# Nanobody recognition of an MgsA ATPase domain protein

The target is the MgsA AAA+ ATPase C-terminal domain-containing protein of *Biomphalaria glabrata*.

Target sequence: MRGSDASAALYWMTRMLEGGENPLFIARRLVIFASEDIGLADPAALNLAVATHQACQFIGMPECNLNLAHCVIYLARAPKSTEVLQALQAARKCVQSHQGALPPVPLHLRNAPNKFLKNLGNDLL

Starting nanobody, numbered sequentially along the chain: QVQLQESGGGLVQAGGSLRLSCAASGRTISNYDMAWFRQTPGKEREFVAAISPTGGATLYADSVKGRLTISRGNAKNTVSLQMNVLKPDDTAVYYCAALLLLLSPRFGYWGQGTQVTVSS

A model of the two together, with the target as the first chain:
Amino acid sequence: MRGSDASAALYWMTRMLEGGENPLFIARRLVIFASEDIGLADPAALNLAVATHQACQFIGMPECNLNLAHCVIYLARAPKSTEVLQALQAARKCVQSHQGALPPVPLHLRNAPNKFLKNLGNDLL
Amino acid sequence: QVQLQESGGGLVQAGGSLRLSCAASGRTISNYDMAWFRQTPGKEREFVAAISPTGGATLYADSVKGRLTISRGNAKNTVSLQMNVLKPDDTAVYYCAALLLLLSPRFGYWGQGTQVTVSS
């Protein structure tokens, strides 16, 4: 991870805070980012993001800007994976297809477990 | 989950103006950084402009400062790019994007793009 990427993220974060964006809003998005974009690639990312949100709620601005900066730098440097997001999306598609359609006779007659796993696997790619 | 559709592109003479619009569906964009990127054939996508969720902060590429203006209408779930004093170098496909933060450009939702062509 190059320092210029972390510097750009800090610059934008600073611009957002100066522009009146709510620090808890930023922290909520970091919590989401820690699971969606980092996920299992670095399991500690979510813990740090949640701790950052709690610190922002407890301390407030301006002091919590250091907690936010700490989290932003960590998440910018962390290895990335979307596998959790993709798996969740695949599971939702399976549930929605079952709820929104008549049970297709072909599914249980066509080795439905295999088709189910294929659909889930496609969304994980 | 968020689907983005750009519109307003077209052919314009140098010095002219265009207004691009990006309509979002599926989810509200009120919690996202919104951005415009552009791409010419054979080149990587280039950052153009970004706007924070409330509109309190904006950022522009140096090549477009003073000529392009990003704005958002969260109630209408839209983002706009007003483009003035257009130059042939502004010719590109323009993409709307919904990003969490500018931490990772690959994380976000992208539109299909709209062509802007500026004739000399």

All structures and effects of sequence changes described here are computed predictions, not measurements.

## The edges of the site

The N31D/L100W variant ranks level with the starting design, which remains the parent. In CDR1, Asn31 only grazes the target, whereas Asp31 forms a salt bridge with target Arg28. In CDR3, Leu100 rests against target Arg29, and the larger Trp100 also reaches target Phe33. However, the nanobody repositions and its Phe107 loses hold of that same ring, which may offset the gains.

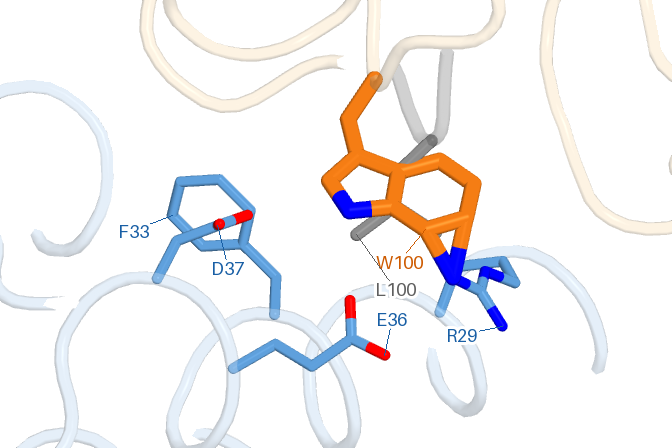
L100W near target Arg29, Phe33, Glu36 and Asp37, with the old side chain gray, the new one orange and target residues blue. Dashes in these pictures mark polar contacts in a single prediction; the description keeps to bonds found in a majority of the models.

Computed binding falls sharply with G56D/F107A, and no reliable complex emerges. Alanine removes the ring that lies across target Phe33, Glu36 and Asp37. In CDR2, aspartate replaces a glycine near target Glu21 and could repel it. Either change may be responsible.

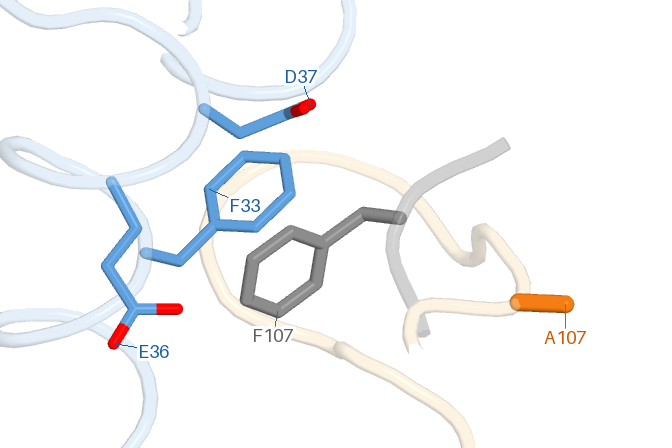
F107A overlaid on the parent's pose, beside target Phe33, Glu36 and Asp37.

P53K/G56T is strongly disfavored by the calculation, which finds no dependable binding mode. The parent's Pro53 touches target Glu21, and lysine might seem a good partner for that acid. Replacing both a rigid proline and a glycine, however, may disturb the shape of the CDR2 turn.

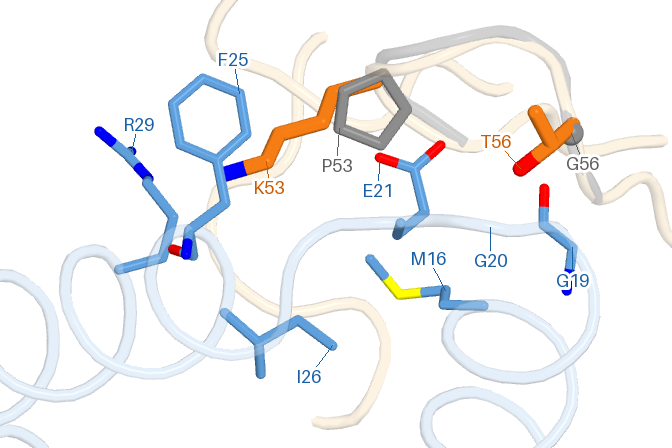
P53K/G56T overlaid on the parent's pose, near target Met16, Glu21, Phe25 and Arg29.

## The hydrophobic pocket and target Trp12

L101F/F107D ranks higher and becomes the parent. Leu101 merely brushes target Leu30, but Phe101 settles among target Ala9, Leu30, Phe33, Leu75 and Ala76, a nonpolar pocket suited to an aromatic ring. Asp107 gives up the old ring's contacts with target Phe33 and Glu36 and brings a like charge close to target Asp37. Filling the pocket is therefore the likelier source of the gain, although neither change is tested alone.

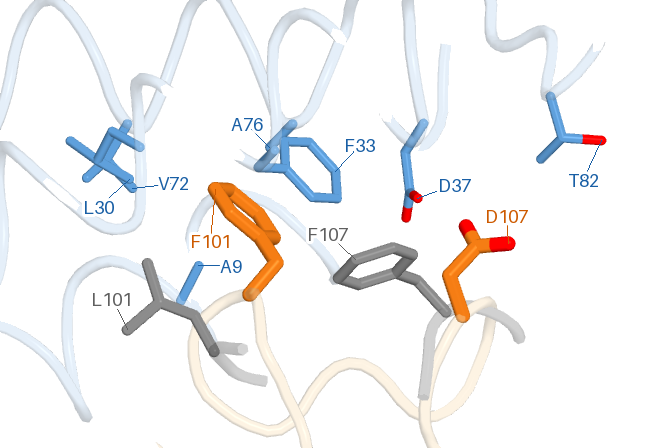
L101F/F107D among target Ala9, Leu30, Phe33, Asp37 and Ala76.

F101V/L102I ranks far lower, and its placement on the target is uncertain. Valine is probably too short to fill the space that Phe101 occupies. Isoleucine branches closer to the backbone than Leu102 and may fit poorly against target Ala9, Trp12, Met13 and Val72. Hydrophobicity alone does not seem sufficient here.

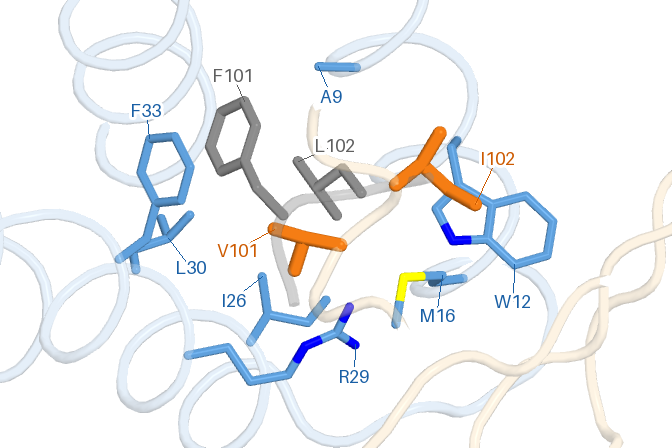
F101V/L102I overlaid on the parent's pose, among target Ala9, Trp12, Leu30 and Phe33.

A57Q/L100W is predicted to strengthen binding greatly, and both changes are carried forward. In CDR2, Gln57 keeps alanine's contacts with target Trp12 and Arg15, extends to Met16 and hydrogen-bonds to Arg15. Trp100 covers target Arg29, Ile32 and Phe33, as leucine does in the parent, and spreads onward to Glu36 and Asp37. CDR1 also engages, with Arg27 and Tyr32 bonding to target Glu36, while Ser52 releases target Glu21. L100W brought no net gain in its earlier pairing, so its value may depend on its neighbors, or Gln57 may supply much of this improvement.

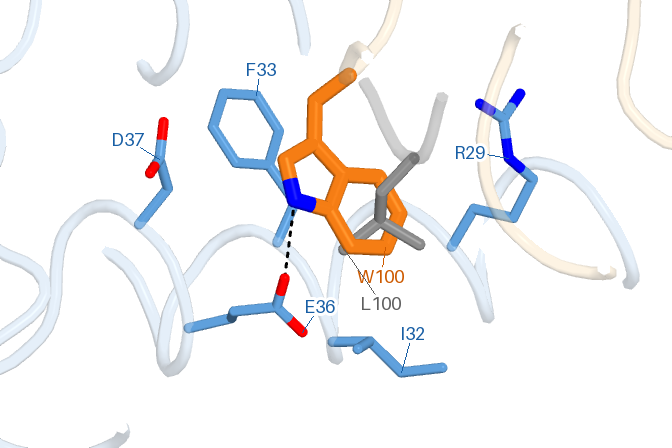
L100W beside target Arg29, Ile32, Phe33, Glu36 and Asp37.

With S52G/L59F, computed binding drops steeply and the model cannot place the nanobody reliably. Both original residues touch target Trp12, and Ser52 also meets target Met16. Glycine may leave a gap and loosen CDR2, while phenylalanine may crowd the target's indole ring.

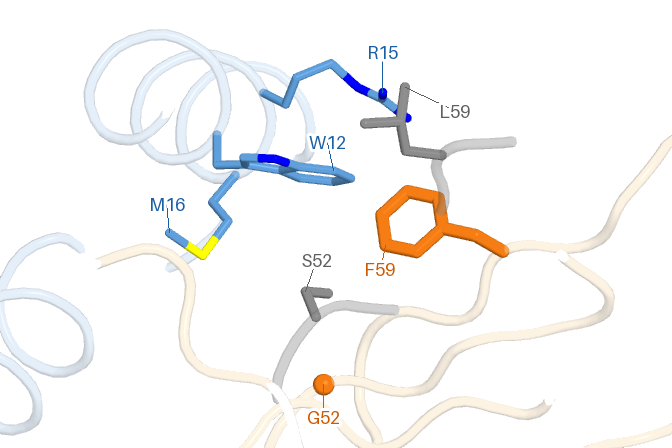
S52G/L59F near target Trp12, Arg15 and Met16.

## The charged rim and its neighbors

The calculation favors N31D/Y109R, which becomes the new parent. Asp31 retains asparagine's backbone hydrogen bond to target Arg29 and adds a salt bridge with target Arg28. At the end of CDR3, Arg109 exchanges tyrosine's hydrogen bond to target Glu36 for salt bridges with both Glu36 and Asp37. Each change matches a local charge, a plausible basis for their joint gain.

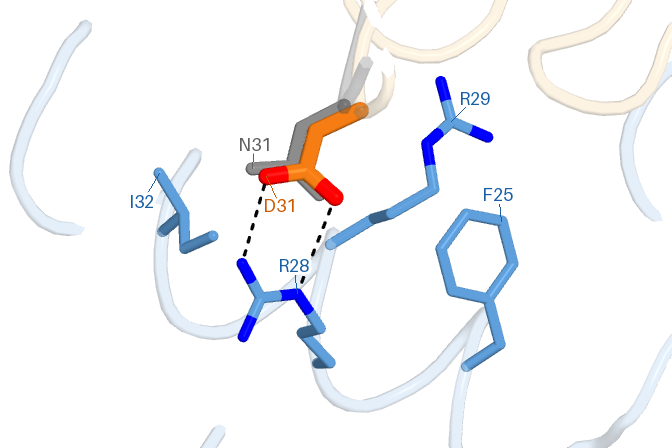
N31D near target Phe25, Arg28, Arg29 and Ile32.

D33L/L102F is predicted to weaken binding severely. The nanobody's Asp33 hydrogen-bonds to target Trp12 and forms a salt bridge with target Arg29, whereas leucine offers only nonpolar contact with Trp12. Phe102 leaves Trp12 for target Ala9, Leu30 and Phe33, which line the pocket used by Phe101. The nanobody moves and its Tyr32 loses target Glu36, suggesting that the disruption spreads beyond the changed positions.

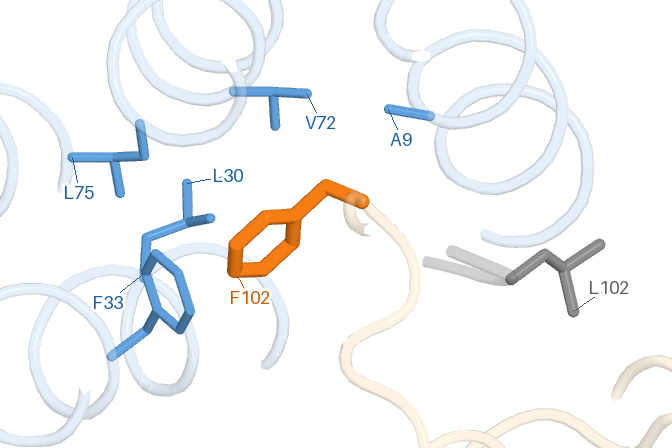
L102F near target Ala9, Leu30, Phe33 and Val72, with the parent overlaid on the new pose.

T54S/R109N leaves computed binding essentially unchanged, and the parent is retained. Ser54 preserves threonine's hydrogen bond to target Glu21, so a hydroxyl may be all that is needed there. Asn109 makes no lasting contact, but the nanobody's Arg106 takes over the salt bridges to target Glu36 and Asp37. These acids can apparently be served from more than one position.

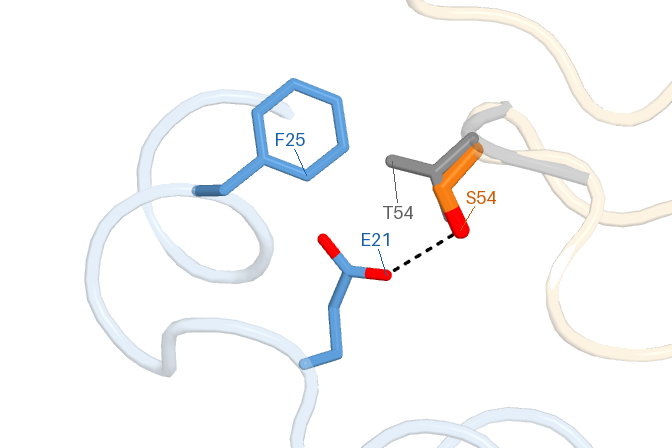
T54S beside target Glu21 and Phe25.

Y32L/P53I ranks well below the parent. Leu32 lacks tyrosine's ring and hydroxyl, and loses both the packing and the hydrogen bond with target Glu36. Ile53 touches target Phe25 and Arg29 just as proline does, but restrains the backbone less. The nanobody's Arg106 also approaches the like charge of target Lys80, another possible cost.

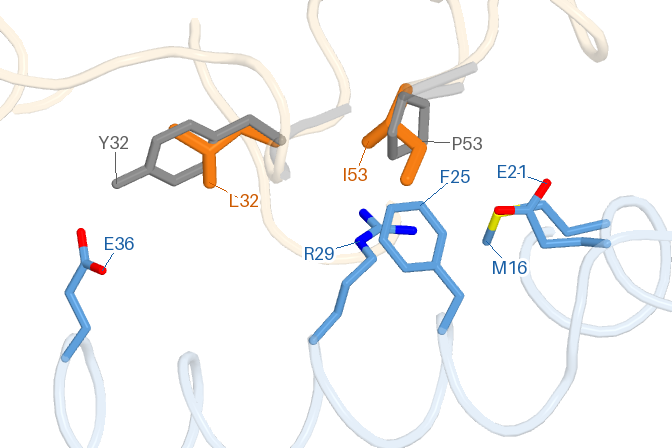
Y32L/P53I near target Glu21, Phe25, Arg29 and Glu36.

## CDR3 and the flanking loops

The calculation heavily disfavors W100Q/L102Y and yields no trustworthy complex. Glutamine cannot reproduce the broad face that Trp100 lays over target Arg29, Ile32, Phe33 and Glu36. Tyrosine brings extra bulk and a hydroxyl to where Leu102 meets target Trp12. Every variant that replaces this leucine ranks much lower, although each also carries another change.

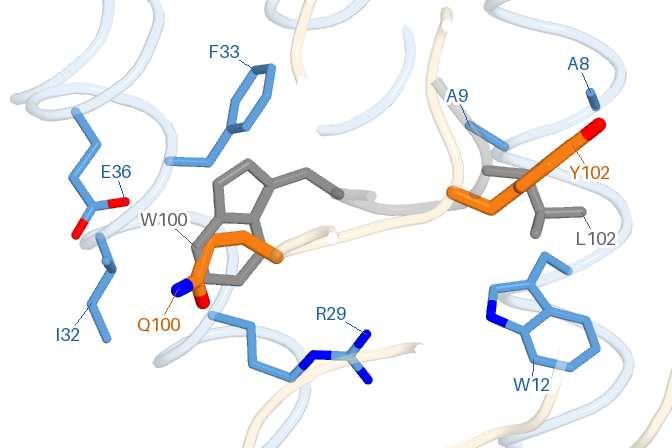
W100Q/L102Y near target Trp12, Arg29, Ile32, Phe33 and Glu36.

F101W/R109K sends computed binding far down. Trp101 touches the same target residues as Phe101, including Met13, Met16, Ile26, Leu30 and Phe33, and Lys109 keeps the salt bridges to target Glu36 and Asp37. The contacts do not explain the loss. Since position 109 can tolerate asparagine, a strained fit of the larger ring is a reasonable suspicion.

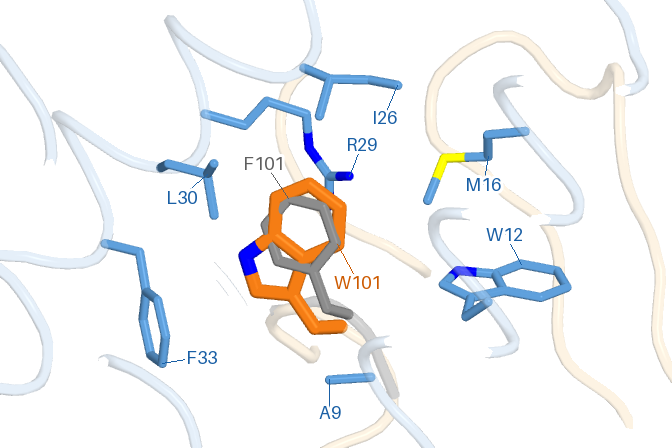
F101W among target Ala9, Trp12, Met16, Ile26, Leu30 and Phe33.

A large fall in rank follows P53V/L103K. Val53 maintains proline's contacts with target Phe25 and Arg29. Leu103 lies against target Asp5, Ala9, Phe33 and Ala76, but lysine keeps only Phe33, and the adjacent Phe101 loses its own contact with that ring. A charge probably suits this largely nonpolar surface poorly, though losing the proline may also contribute.

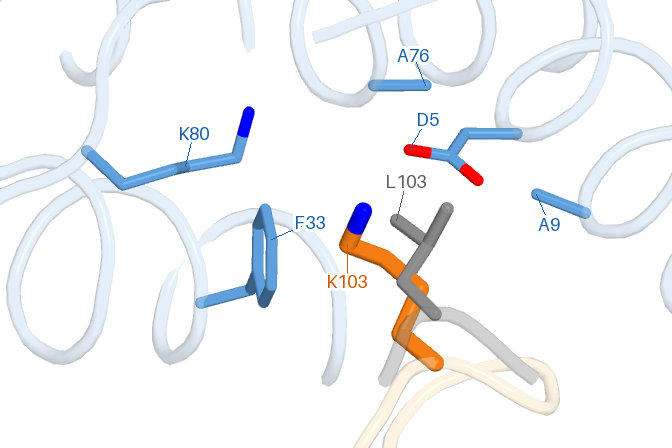
L103K near target Asp5, Ala9, Phe33, Ala76 and Lys80.

Y32H/R109K ranks lower than the parent. The shorter His32 only skims target Arg29 and Glu36, without tyrosine's hydrogen bond to the latter. In this variant Lys109 also fails to hold target Glu36 and Asp37. The acidic patch thus loses partners from both CDR1 and CDR3, which probably accounts for the decline.

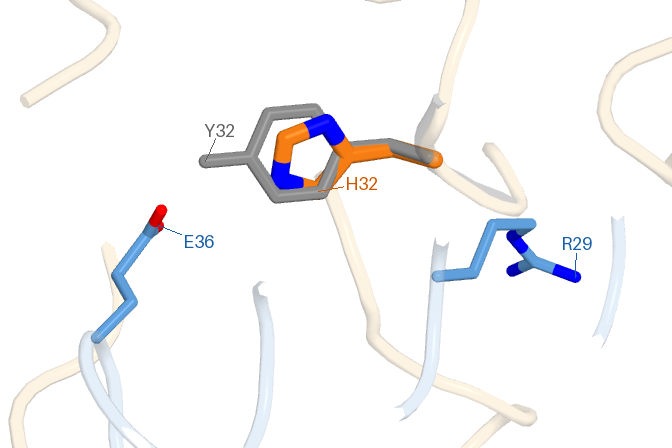
Y32H beside target Arg29 and Glu36.

D31S/Q57G is predicted to weaken binding. Ser31 keeps the backbone hydrogen bond to target Arg29 but cannot form the salt bridge with Arg28. Gly57 gives up glutamine's hydrogen bonds to target Arg15 and its contact with Met16, and scarcely reaches Trp12. The result is consistent with a contribution from either or both of these polar side chains.

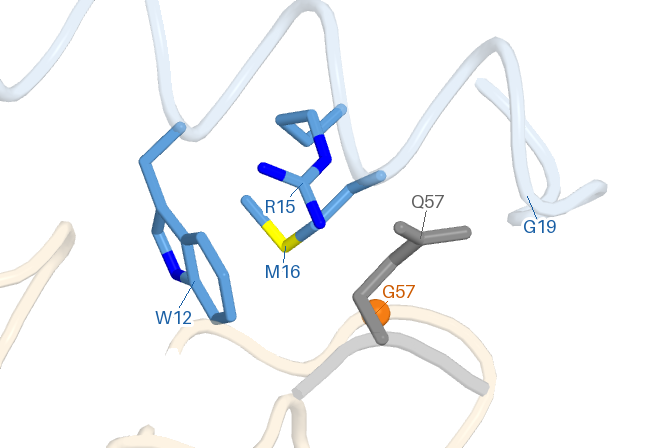
Q57G near target Trp12, Arg15, Met16 and Gly19.

Computed binding is much poorer with T58L/W100M. Position 58 hydrogen-bonds to target Arg15 through its backbone, and leucine preserves that bond. Met100 retains only target Phe33 from the surface that tryptophan covers. The nanobody changes position, its Tyr32 loses target Glu36, and its Asp107 nears the like charge of target Asp37. The broad indole may therefore help hold the surrounding loops in place.

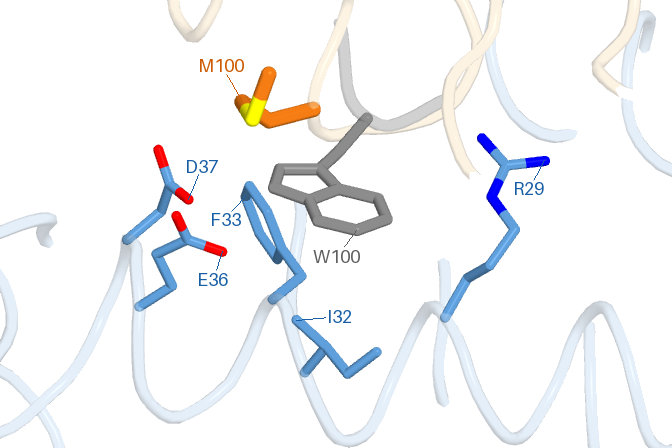
W100M beside target Arg29, Ile32, Phe33, Glu36 and Asp37.

## What the target asks of a binder

The best design carries N31D/A57Q/L100W/L101F/F107D/Y109R. It ranks far above the starting nanobody, and its interface is predicted with confidence.

Its sequence is: QVQLQESGGGLVQAGGSLRLSCAASGRTISDYDMAWFRQTPGKEREFVAAISPTGGQTLYADSVKGRLTISRGNAKNTVSLQMNVLKPDDTAVYYCAALWFLLSPRDGRWGQGTQVTVSS

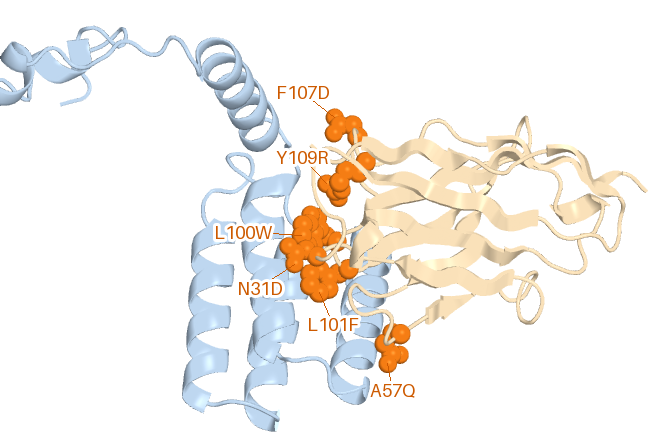
The whole final complex, with the target pale blue, the nanobody pale orange and side chains that differ from the start shown as orange spheres.

The predictions favor a closely fitted hydrophobic CDR3, although the paired changes leave each residue's share uncertain. Phe101 fills the pocket around target Met13, Ile26, Leu30 and Phe33, and Trp100 covers the target helix from Arg29 to Glu36. Leucines at 102 and 103 suit target Trp12 and the surface around Ala9 and Ala76, respectively.

Around this core, the calculation favors complementary polar groups. These are aspartates at 31 and 33 for target Arg28 and Arg29, Tyr32 for target Glu36, a hydroxyl at 54 for target Glu21, and Gln57 for target Arg15. An arginine suits the target's Glu36 and Asp37, whether it comes from position 109 or 106. Asp107 makes no steady contact in the best design and may simply be tolerated.

The predictions argue against shrinking Trp100, making Phe101 smaller or larger, reshaping Leu102, placing a charge at 103 or replacing Tyr32. They also favor leaving Ser52, Pro53, Gly56 and Leu59 in and beside CDR2 as they are, since every variant that alters one of them ranks far lower.